Substitutions in a minibinder against the transcriptional regulator MntR

The starting design was a 72-residue, three-helix minibinder that lay against a largely helical, acidic surface of MntR from Halomonadaceae. All structures and binding effects reported here were computed, and none was measured.

Target sequence: MTTLSRSAIFDNKREAQKNELQEDYVEMIAHLIQERGEARISDLAELFGVSSAAVNGAITRLKKDGLAHSAPYRSVFLTEEGEELAKKCTSRHELVVNFLLCLGVSRDNAEKDAEGLEHYLSNESLSCLRKFVDKKDKLNITKIK

Starting binder sequence: QLSPADRRLVYMAYRNARRLYKRYRRGEISREELTELLRRMFRFVVRLLGGEADPEGERAFLEYAERLAREQ

Modelled complex:
């Protein structure tokens, strides 16, 4: 750690925060479609506290990545890949929450801490967490029965 | 009280509020801009949850978001 460049460490954090923002857009679009039938540019601007131009820029990136496509009346829909990413983000959140619950963290703090952690975990860490949570579930089922 | 989906929405809103506080601390937006953006965000989120925004709930949201931003 101390032999690594501080710039390299901060670059990794900045990269994770960029992925967090993109994934938050995908998740929020999915939420708006589920709750209101559509995800408008203006609604996303309200939720993210940014200009409509900033939202359009984010959506352009999502479209370039194959995650979203334009819809009438300044709306956006997710592609099948975008919907899968939204589900992945929700599943990842639930996984991190369940891990913290297994450690004995209260649900309120587990939810809060998961929101702060989930986008910074490597794929390797998430895989290990899933194995841990799955193992604890089997042990709990065995003890109950 | 809140469904898992509604709780998720609330926590995502707080993450967006923290992003706004960071911009404010960096001088990218004024205190007045920050407050107005947070108020609009709160009102929209409450409507998505099926409720109505009120001044007391708005103040609580701003205070909680500020506290979370300080903790990070």

Helix 1 of the binder presented Arg8, Arg15 and Arg19 to the target's carboxylates, while its Leu9 and Met12 rested on target Met28. Helix 2 covered the region around target Leu47, and helix 3 reached target Lys112. Each design was made from, and compared with, the best one so far, called the reference. All substitutions were in the binder.

Design 1 was Arg8→Glu + Arg15→Tyr + Arg40→Leu. Arg8 had formed salt bridges with target Glu27, Glu115 and Glu118, Arg15 with target Glu20, Asp24, Glu115 and Glu118, and Arg40, on helix 2, with target Glu46. Carrying these substitutions, the complex was predicted to be far less stable than the reference. No reliable binding pose emerged. Removing positive charges and placing a carboxylate among acids probably disfavored binding, although the individual effects could not be separated.

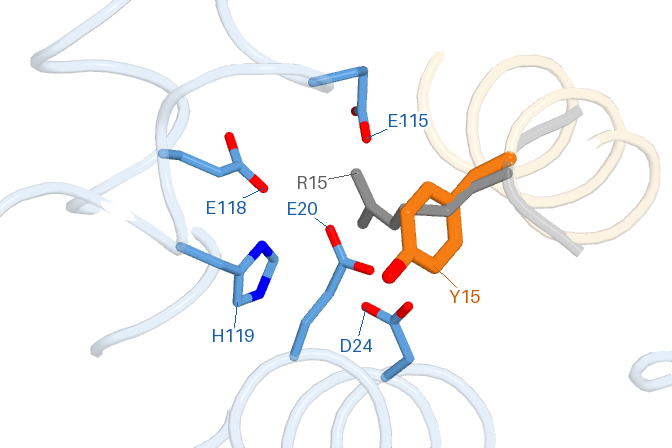
Arg15→Tyr, laid onto the earlier pose near target Glu20, Asp24, Glu115 and Glu118, with the old side chain gray, the new one orange and target residues blue. Only one of the repeated predictions is pictured each time, with dashes for its possible hydrogen bonds; the text goes by what most predictions agree on, which may be fewer bonds.

Design 2 introduced Asn16→Met + Leu20→Gln + Leu37→Met. Asn16 had hydrogen-bonded to the backbone of target Leu47, and both leucines had rested on target Gly49 in the adjoining loop. These substitutions greatly impaired predicted binding. Met16 lay against target Asp24 and Phe48, Gln20 bonded to the backbone of Phe48, and Met37 still touched Gly49. Methionine's side chain cannot replace the asparagine's hydrogen bond, which may have contributed, as may the loss of a salt bridge from binder Glu71 to target Lys112.

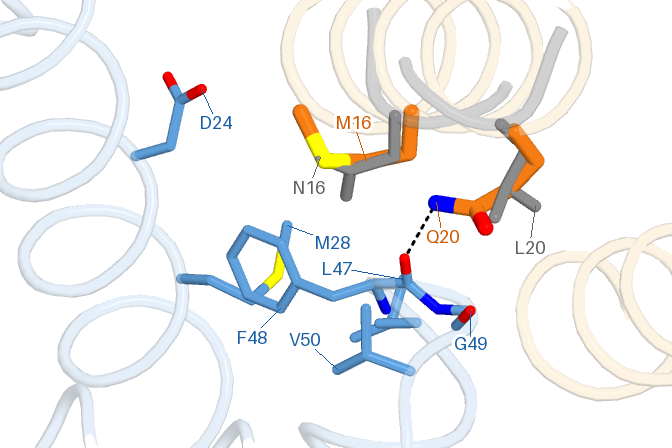
Asn16→Met and Leu20→Gln near target Asp24, Leu47, Phe48 and Gly49.

Design 3 combined Arg7→Glu + Arg19→Ala + Leu37→Phe. Arg7 had leaned on target Glu111, Arg19 had paired with target Glu20 and Asp24, and Leu37 had covered target Gly49. This binder was expected to underperform the reference by a wide margin, and its placement was uncertain. Less positive charge facing an acidic surface was again a plausible cause.

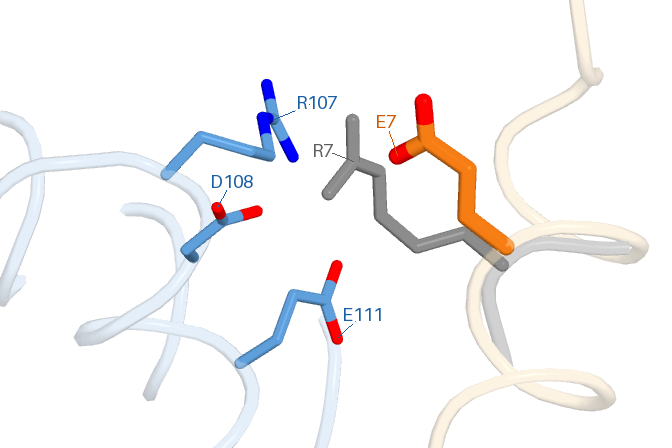
Arg7→Glu near target Arg107, Asp108 and Glu111.

Design 4 contained Arg15→Ser + Met41→Lys + Leu68→Tyr. Arg15 had sat among the target's carboxylates, Met41 had contacted target Leu47, and Leu68, on helix 3, had grazed target Lys112. With these changes, the modelled grip on the target was much worse. The binder could not be placed dependably. Serine was presumably too short and uncharged to replace arginine, and lysine may have suited a leucine neighbor poorly.

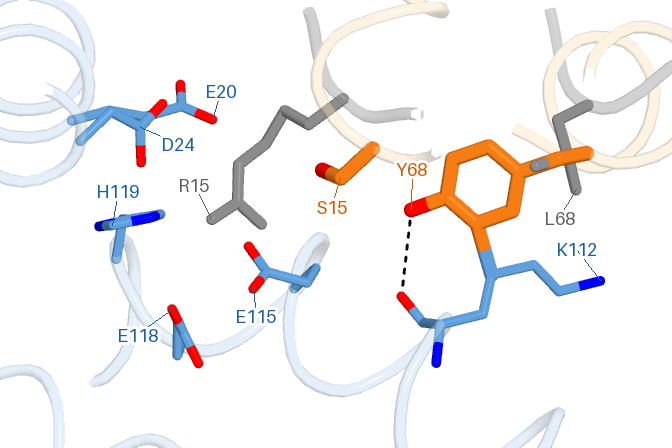
Arg15→Ser and Leu68→Tyr near target Glu20, Asp24, Lys112, Glu115 and Glu118.

Design 5 was Leu9→Phe + Arg19→Phe + Leu37→Gln. Leu9 had lain against target Met28 and His31, Arg19 had bridged to target Glu20 and Asp24, and Leu37 had met target Gly49. The variant was predicted to be a far worse binder than the reference. Phe9 additionally reached target Leu47 and Phe19 lay on target Leu21 and Phe48, but Gln37 only skimmed Gly49. The new aromatic packing apparently did not offset the losses, which included Arg19's salt bridges and some helix 2 packing.

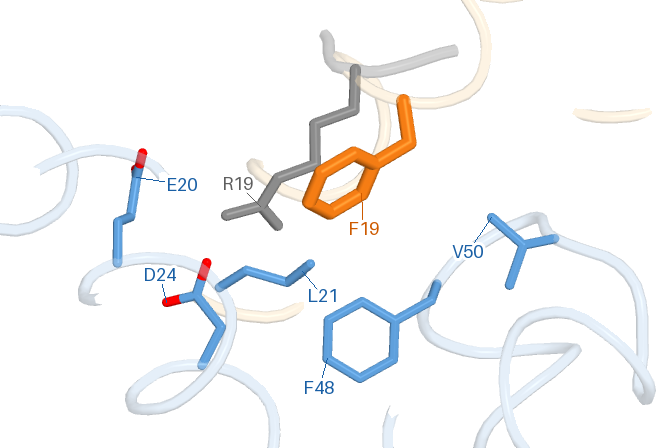
Arg19→Phe near target Glu20, Leu21, Asp24 and Phe48.

Design 6 introduced Arg7→Ser + Met41→Tyr + Leu48→Ala. Arg7 had touched target Glu111, Met41 target Leu47, and Leu48 target Leu32, Arg36 and Leu47. The computed complex appeared much less stable than the reference and had no trustworthy pose. Enlarging one helix 2 side chain while shortening another may have spoiled the fit around target Leu47.

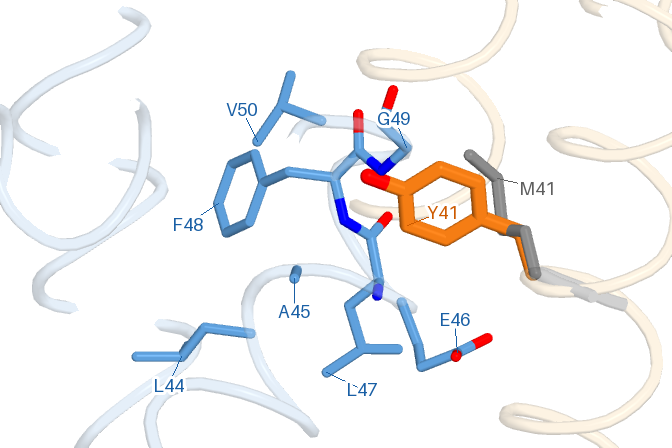
Met41→Tyr, laid onto the earlier pose near target Glu46, Leu47, Phe48 and Gly49.

Design 7 carried Arg40→Leu alone, replacing the side chain that had formed a salt bridge with target Glu46. The substitution severely impaired predicted binding and left the pose unresolved. Leucine may have been a poor neighbor for the carboxylate, but this result did not establish that the salt bridge itself was required. It did show that design 1's outcome could not be assigned simply to helix 1.

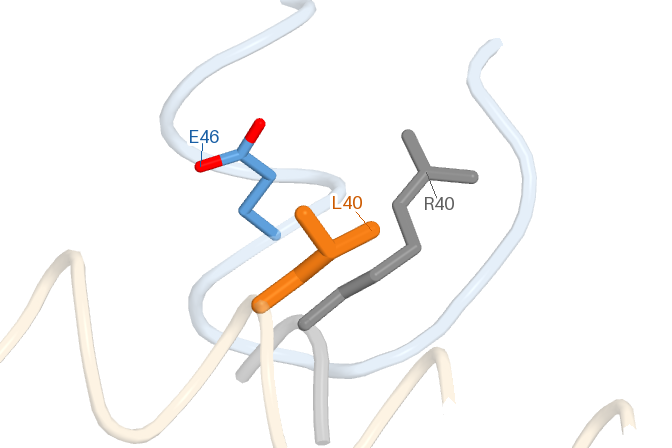
Arg40→Leu beside target Glu46.

Design 8 carried Ala5→Ser near the start of helix 1, where alanine had brushed target His31. This binder was expected to track the reference closely. Ser5 formed a hydrogen bond with His31, but such a bond at the interface edge probably gained little over bonding to water. The starting design remained the reference.

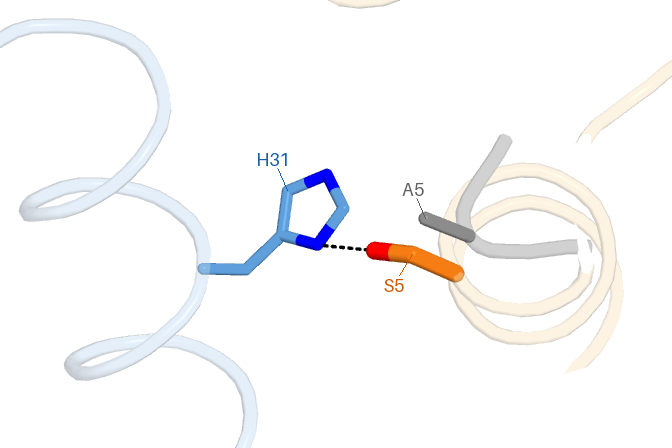
Ala5→Ser beside target His31.

Design 9 carried Phe44→Ile on helix 2, where the ring had spread across target Leu32, Arg36, Asp43, Glu46 and Leu47. With isoleucine, the binder was predicted to grip the target better, and it became the reference. Ile44 kept only the contacts with Asp43, Glu46 and Leu47. The contacts alone did not explain the gain, though a compact hydrophobic side chain may have let the helix seat more comfortably.

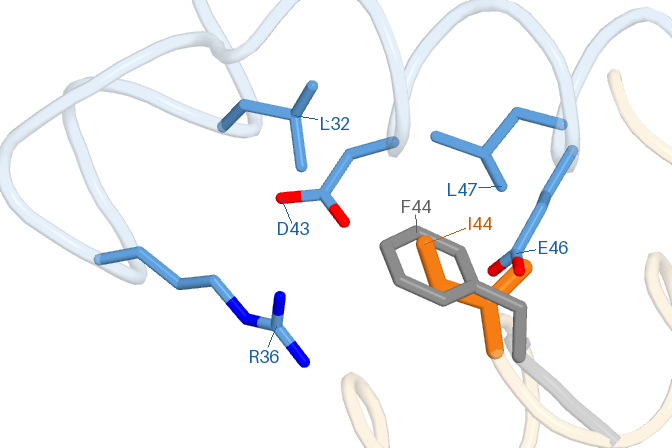
Phe44→Ile near target Leu32, Arg36, Asp43, Glu46 and Leu47.

Design 10 combined Leu9→Lys + Leu20→Asn + Tyr64→Phe. Leu9 had packed against target Met28 and His31 and Leu20 against target Gly49, while Tyr64, on helix 3, had made no lasting contact. The variant was modelled as a far worse binder than the reference, without a credible pose. Putting charged or polar groups at nonpolar contact sites was the likeliest cause.

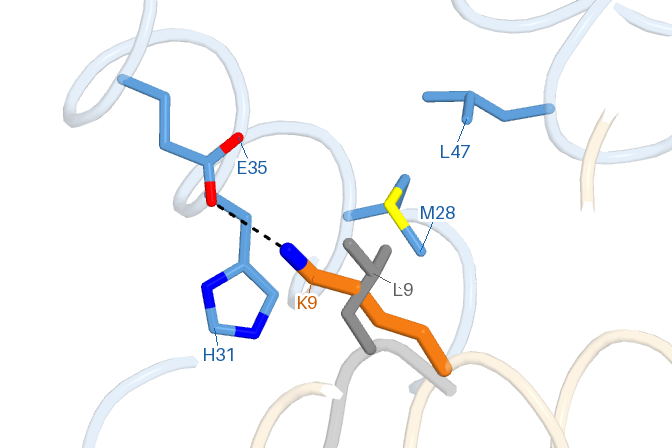
Leu9→Lys near target Met28, His31, Glu35 and Leu47.

Design 11 was Arg19→Lys + Leu20→Ser + Arg47→His. Arg19 had paired with target Glu20 and Asp24, Leu20 had covered target Gly49, and binder Arg47 had stood near the similarly charged target Arg36. The predicted complex was far less stable than the reference. His47 hydrogen-bonded to Arg36, but Lys19 scarcely reached Asp24 and Ser20 only grazed the target loop. Retaining charge at position 19 may not have been enough without arginine's reach and broad guanidinium group.

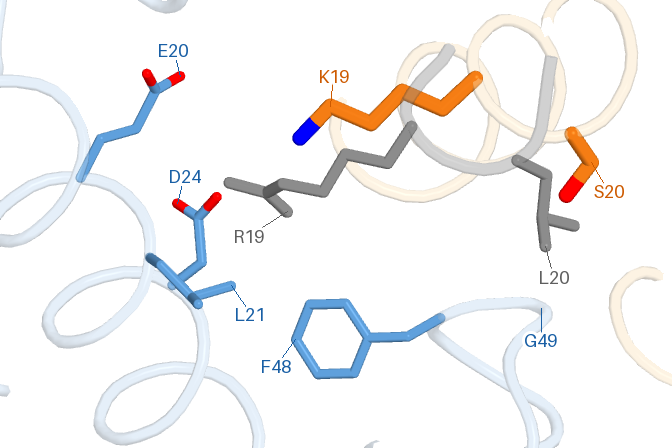
Arg19→Lys and Leu20→Ser near target Glu20, Asp24, Phe48 and Gly49.

Design 12 introduced Tyr11→Gln + Leu49→Lys + Tyr64→Glu. Tyr11 had lain across target Glu111, Lys112 and Glu115, whereas the other positions had made no persistent contact. Together the substitutions improved predicted binding, and all were carried into the new reference. Gln11 hydrogen-bonded to Glu111, while Lys49 and Glu64 stayed clear of the target. A smaller polar residue may have suited this charged patch better than a ring, but indirect effects of the other changes could not be excluded.

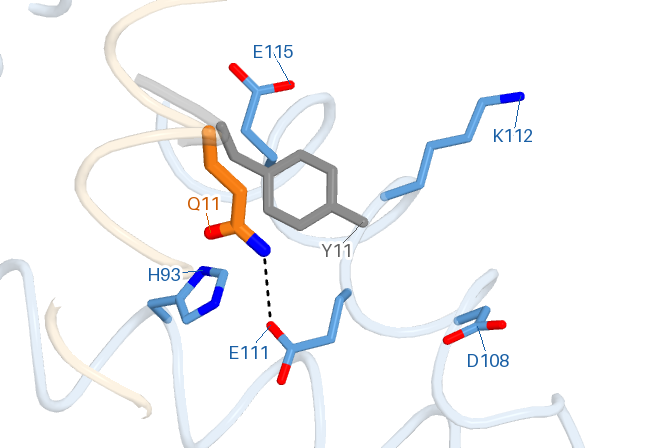
Tyr11→Gln near target Glu111, Lys112 and Glu115.

Design 13 carried Ala5→Glu, where alanine had lightly touched target His31 and Glu35. This binder was expected to underperform the reference. Glu5 made only glancing contact with target His31 and Gln34, and a salt bridge from binder Arg47 to target Asp43 disappeared. Because serine had been tolerated here, the larger size or the negative charge near target Glu35 was probably responsible.

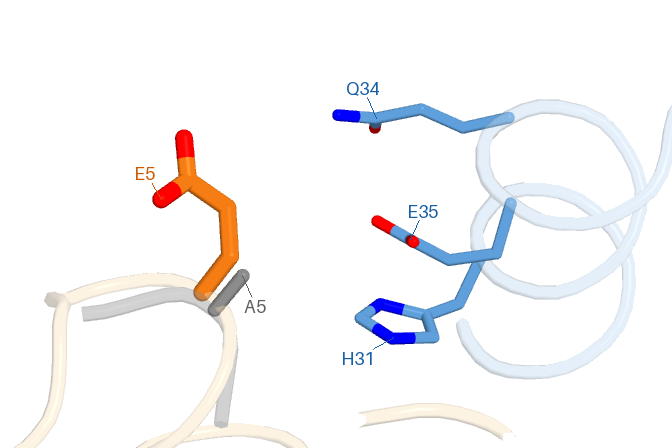
Ala5→Glu near target His31, Gln34 and Glu35.

Design 14 combined Asp6→Ala on helix 1 with Ala65→Arg + Leu68→Asp on helix 3. None of the original residues had contacted the target consistently in the reference. With these changes, the modelled grip was better, and this design became the reference. Ala6 rested on target Glu35, Asp68 formed a salt bridge with target Lys112, and Arg65 made no stable contact. Binder Ser3 also bonded to Glu35, although salt bridges from binder Arg7 to target Glu111 and from binder Arg15 to target Glu118 were lost. Removing an acid near Glu35 and adding one opposite Lys112 could both have helped.

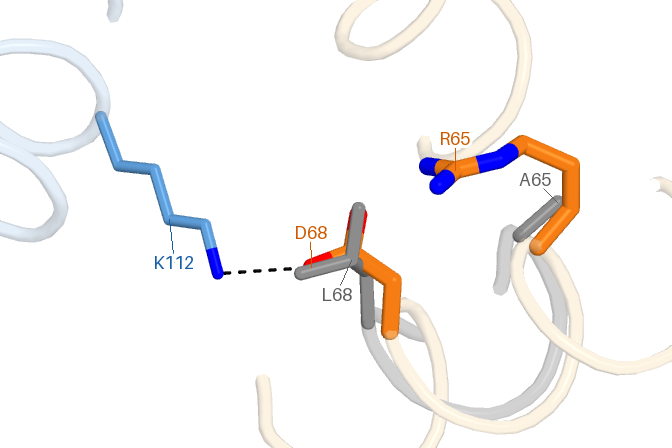
Leu68→Asp and Ala65→Arg with target Lys112, the old binder laid onto the new pose.

Design 15 carried Arg40→Ala, at a position that by then only brushed target Glu46. The variant was predicted to bind about as well as the reference and was not retained. Ala40 kept a similarly faint contact. Arginine was thus dispensable in this background, so the result with leucine in design 7 may have reflected either that particular side chain or the earlier interface.

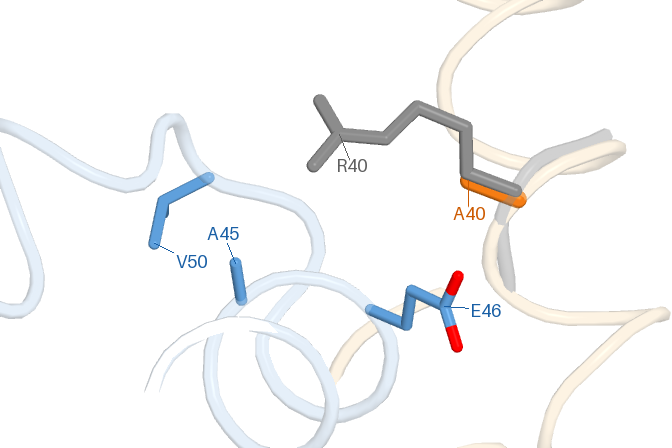
Arg40→Ala near target Ala45, Glu46 and Val50.

Design 16 was Ala5→Ser + Ala6→Asn + Gln72→Asp. Ala5 had contacted target His31 and Gln34, Ala6 target Glu35, and the terminal Gln72 had grazed target Lys112. The computed complex appeared about as stable as the reference, which was kept. Ser5 again bonded to His31, Asn6 stayed against Glu35, and Asp72 found no regular partner. Small neutral residues seemed interchangeable at this edge of helix 1.

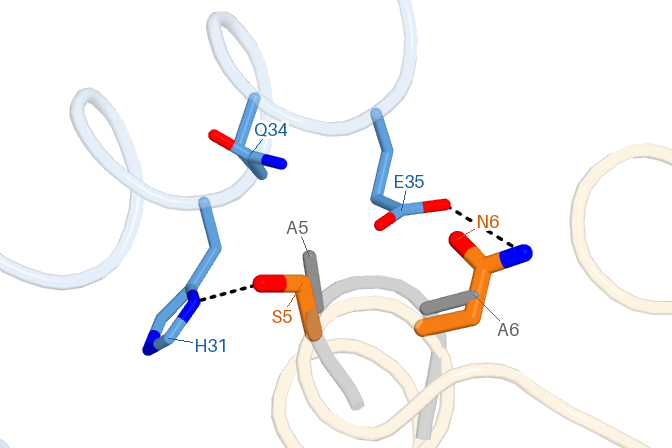
Ala5→Ser and Ala6→Asn near target His31, Gln34 and Glu35.

Design 17 introduced Ala6→Arg + Asn16→Lys + Ile44→Phe. Ala6 had touched target Glu35, Asn16 had bonded to the backbone of target Leu47, and Ile44 had packed against target Asp43, Glu46 and Leu47. The combination impaired predicted binding. Arg6 and Lys16 formed salt bridges with target Glu35 and Asp24, respectively, and Phe44 reached target Leu32. These gains were apparently outweighed, perhaps by the lost backbone bond or by the return of phenylalanine, which design 9 had disfavored.

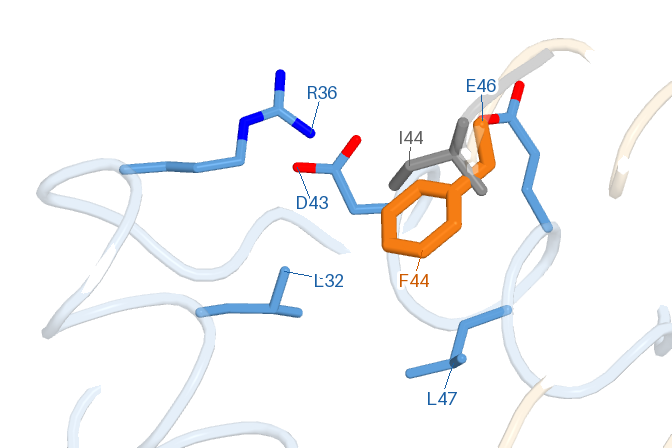
Ile44→Phe near target Leu32, Arg36, Asp43, Glu46 and Leu47.

Design 18 combined Arg8→His + Arg15→Ile + Leu20→Met. Arg8 had paired with target Glu27, Glu115 and Glu118, Arg15 with target Asp24 and Glu115, and Leu20 had covered target Gly49. This binder was expected to fall short of the reference. His8 hydrogen-bonded to target Glu27, His31 and Glu115, Ile15 merely leaned on Glu115, and Met20 kept the Gly49 contact. Hydrogen bonds and packing probably could not replace charge pairing in so acidic a site.

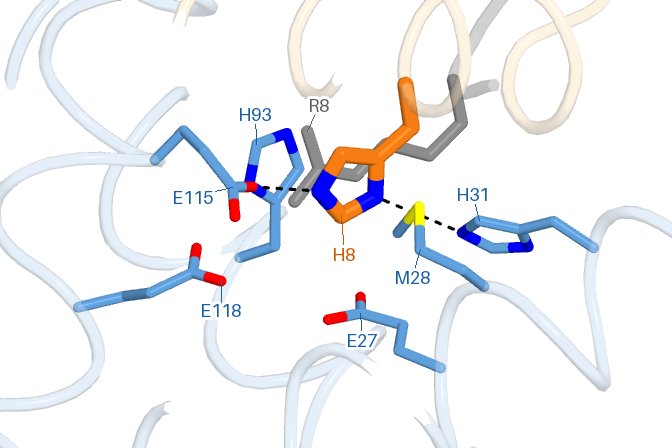
Arg8→His near target Glu27, His31, His93, Glu115 and Glu118.

Design 19 carried Gln11→Glu, where glutamine was by then making only slight contact with target His93 and Glu111. With glutamate, the predicted grip was about the same, and the reference stood. Glu11 lay against Glu111 despite their like charges. This suggested a tolerant, partly solvated position, and that any benefit there in design 12 owed more to removing tyrosine than to the glutamine's hydrogen bond.

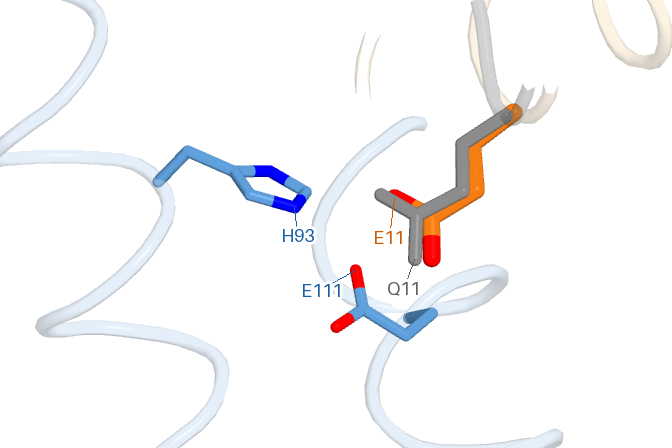
Gln11→Glu near target His93 and Glu111.

The best design overall was design 14, which carried Asp6→Ala + Tyr11→Gln + Phe44→Ile + Leu49→Lys + Tyr64→Glu + Ala65→Arg + Leu68→Asp. It was predicted to bind far better than the starting design, and its interface was modelled with confidence.

Final binder sequence: QLSPAARRLVQMAYRNARRLYKRYRRGEISREELTELLRRMFRIVVRLKGGEADPEGERAFLEERERDAREQ

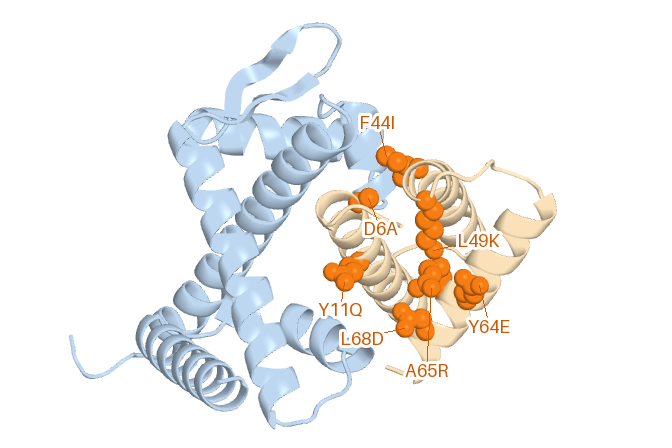
The final complex, with the target pale blue, the binder pale orange and side chains that differ from the start shown as orange spheres.

Overall, the predictions favored arginines at binder positions 8, 15 and 19, facing target Glu20, Asp24, Glu27, Glu115 and Glu118. They favored keeping binder Leu9 and Met12 over target Met28, binder Asn16 at the backbone of target Leu47, and binder Leu20 and Leu37 over target Gly49. These preferences rested on combined substitutions or, for Met12, on contacts alone. The clearest isolated gain came from isoleucine in place of phenylalanine at binder position 44, beside target Leu47.

At the edges, the predictions favored small neutral residues at binder positions 5 and 6 and, less certainly, a polar residue at 11 and aspartate at 68 opposite target Lys112. They argued against glutamate at 5, leucine at 40, removal of the central arginines, and polar replacements for the interface leucines. Extra hydrogen bonds or salt bridges did not by themselves ensure better predicted binding.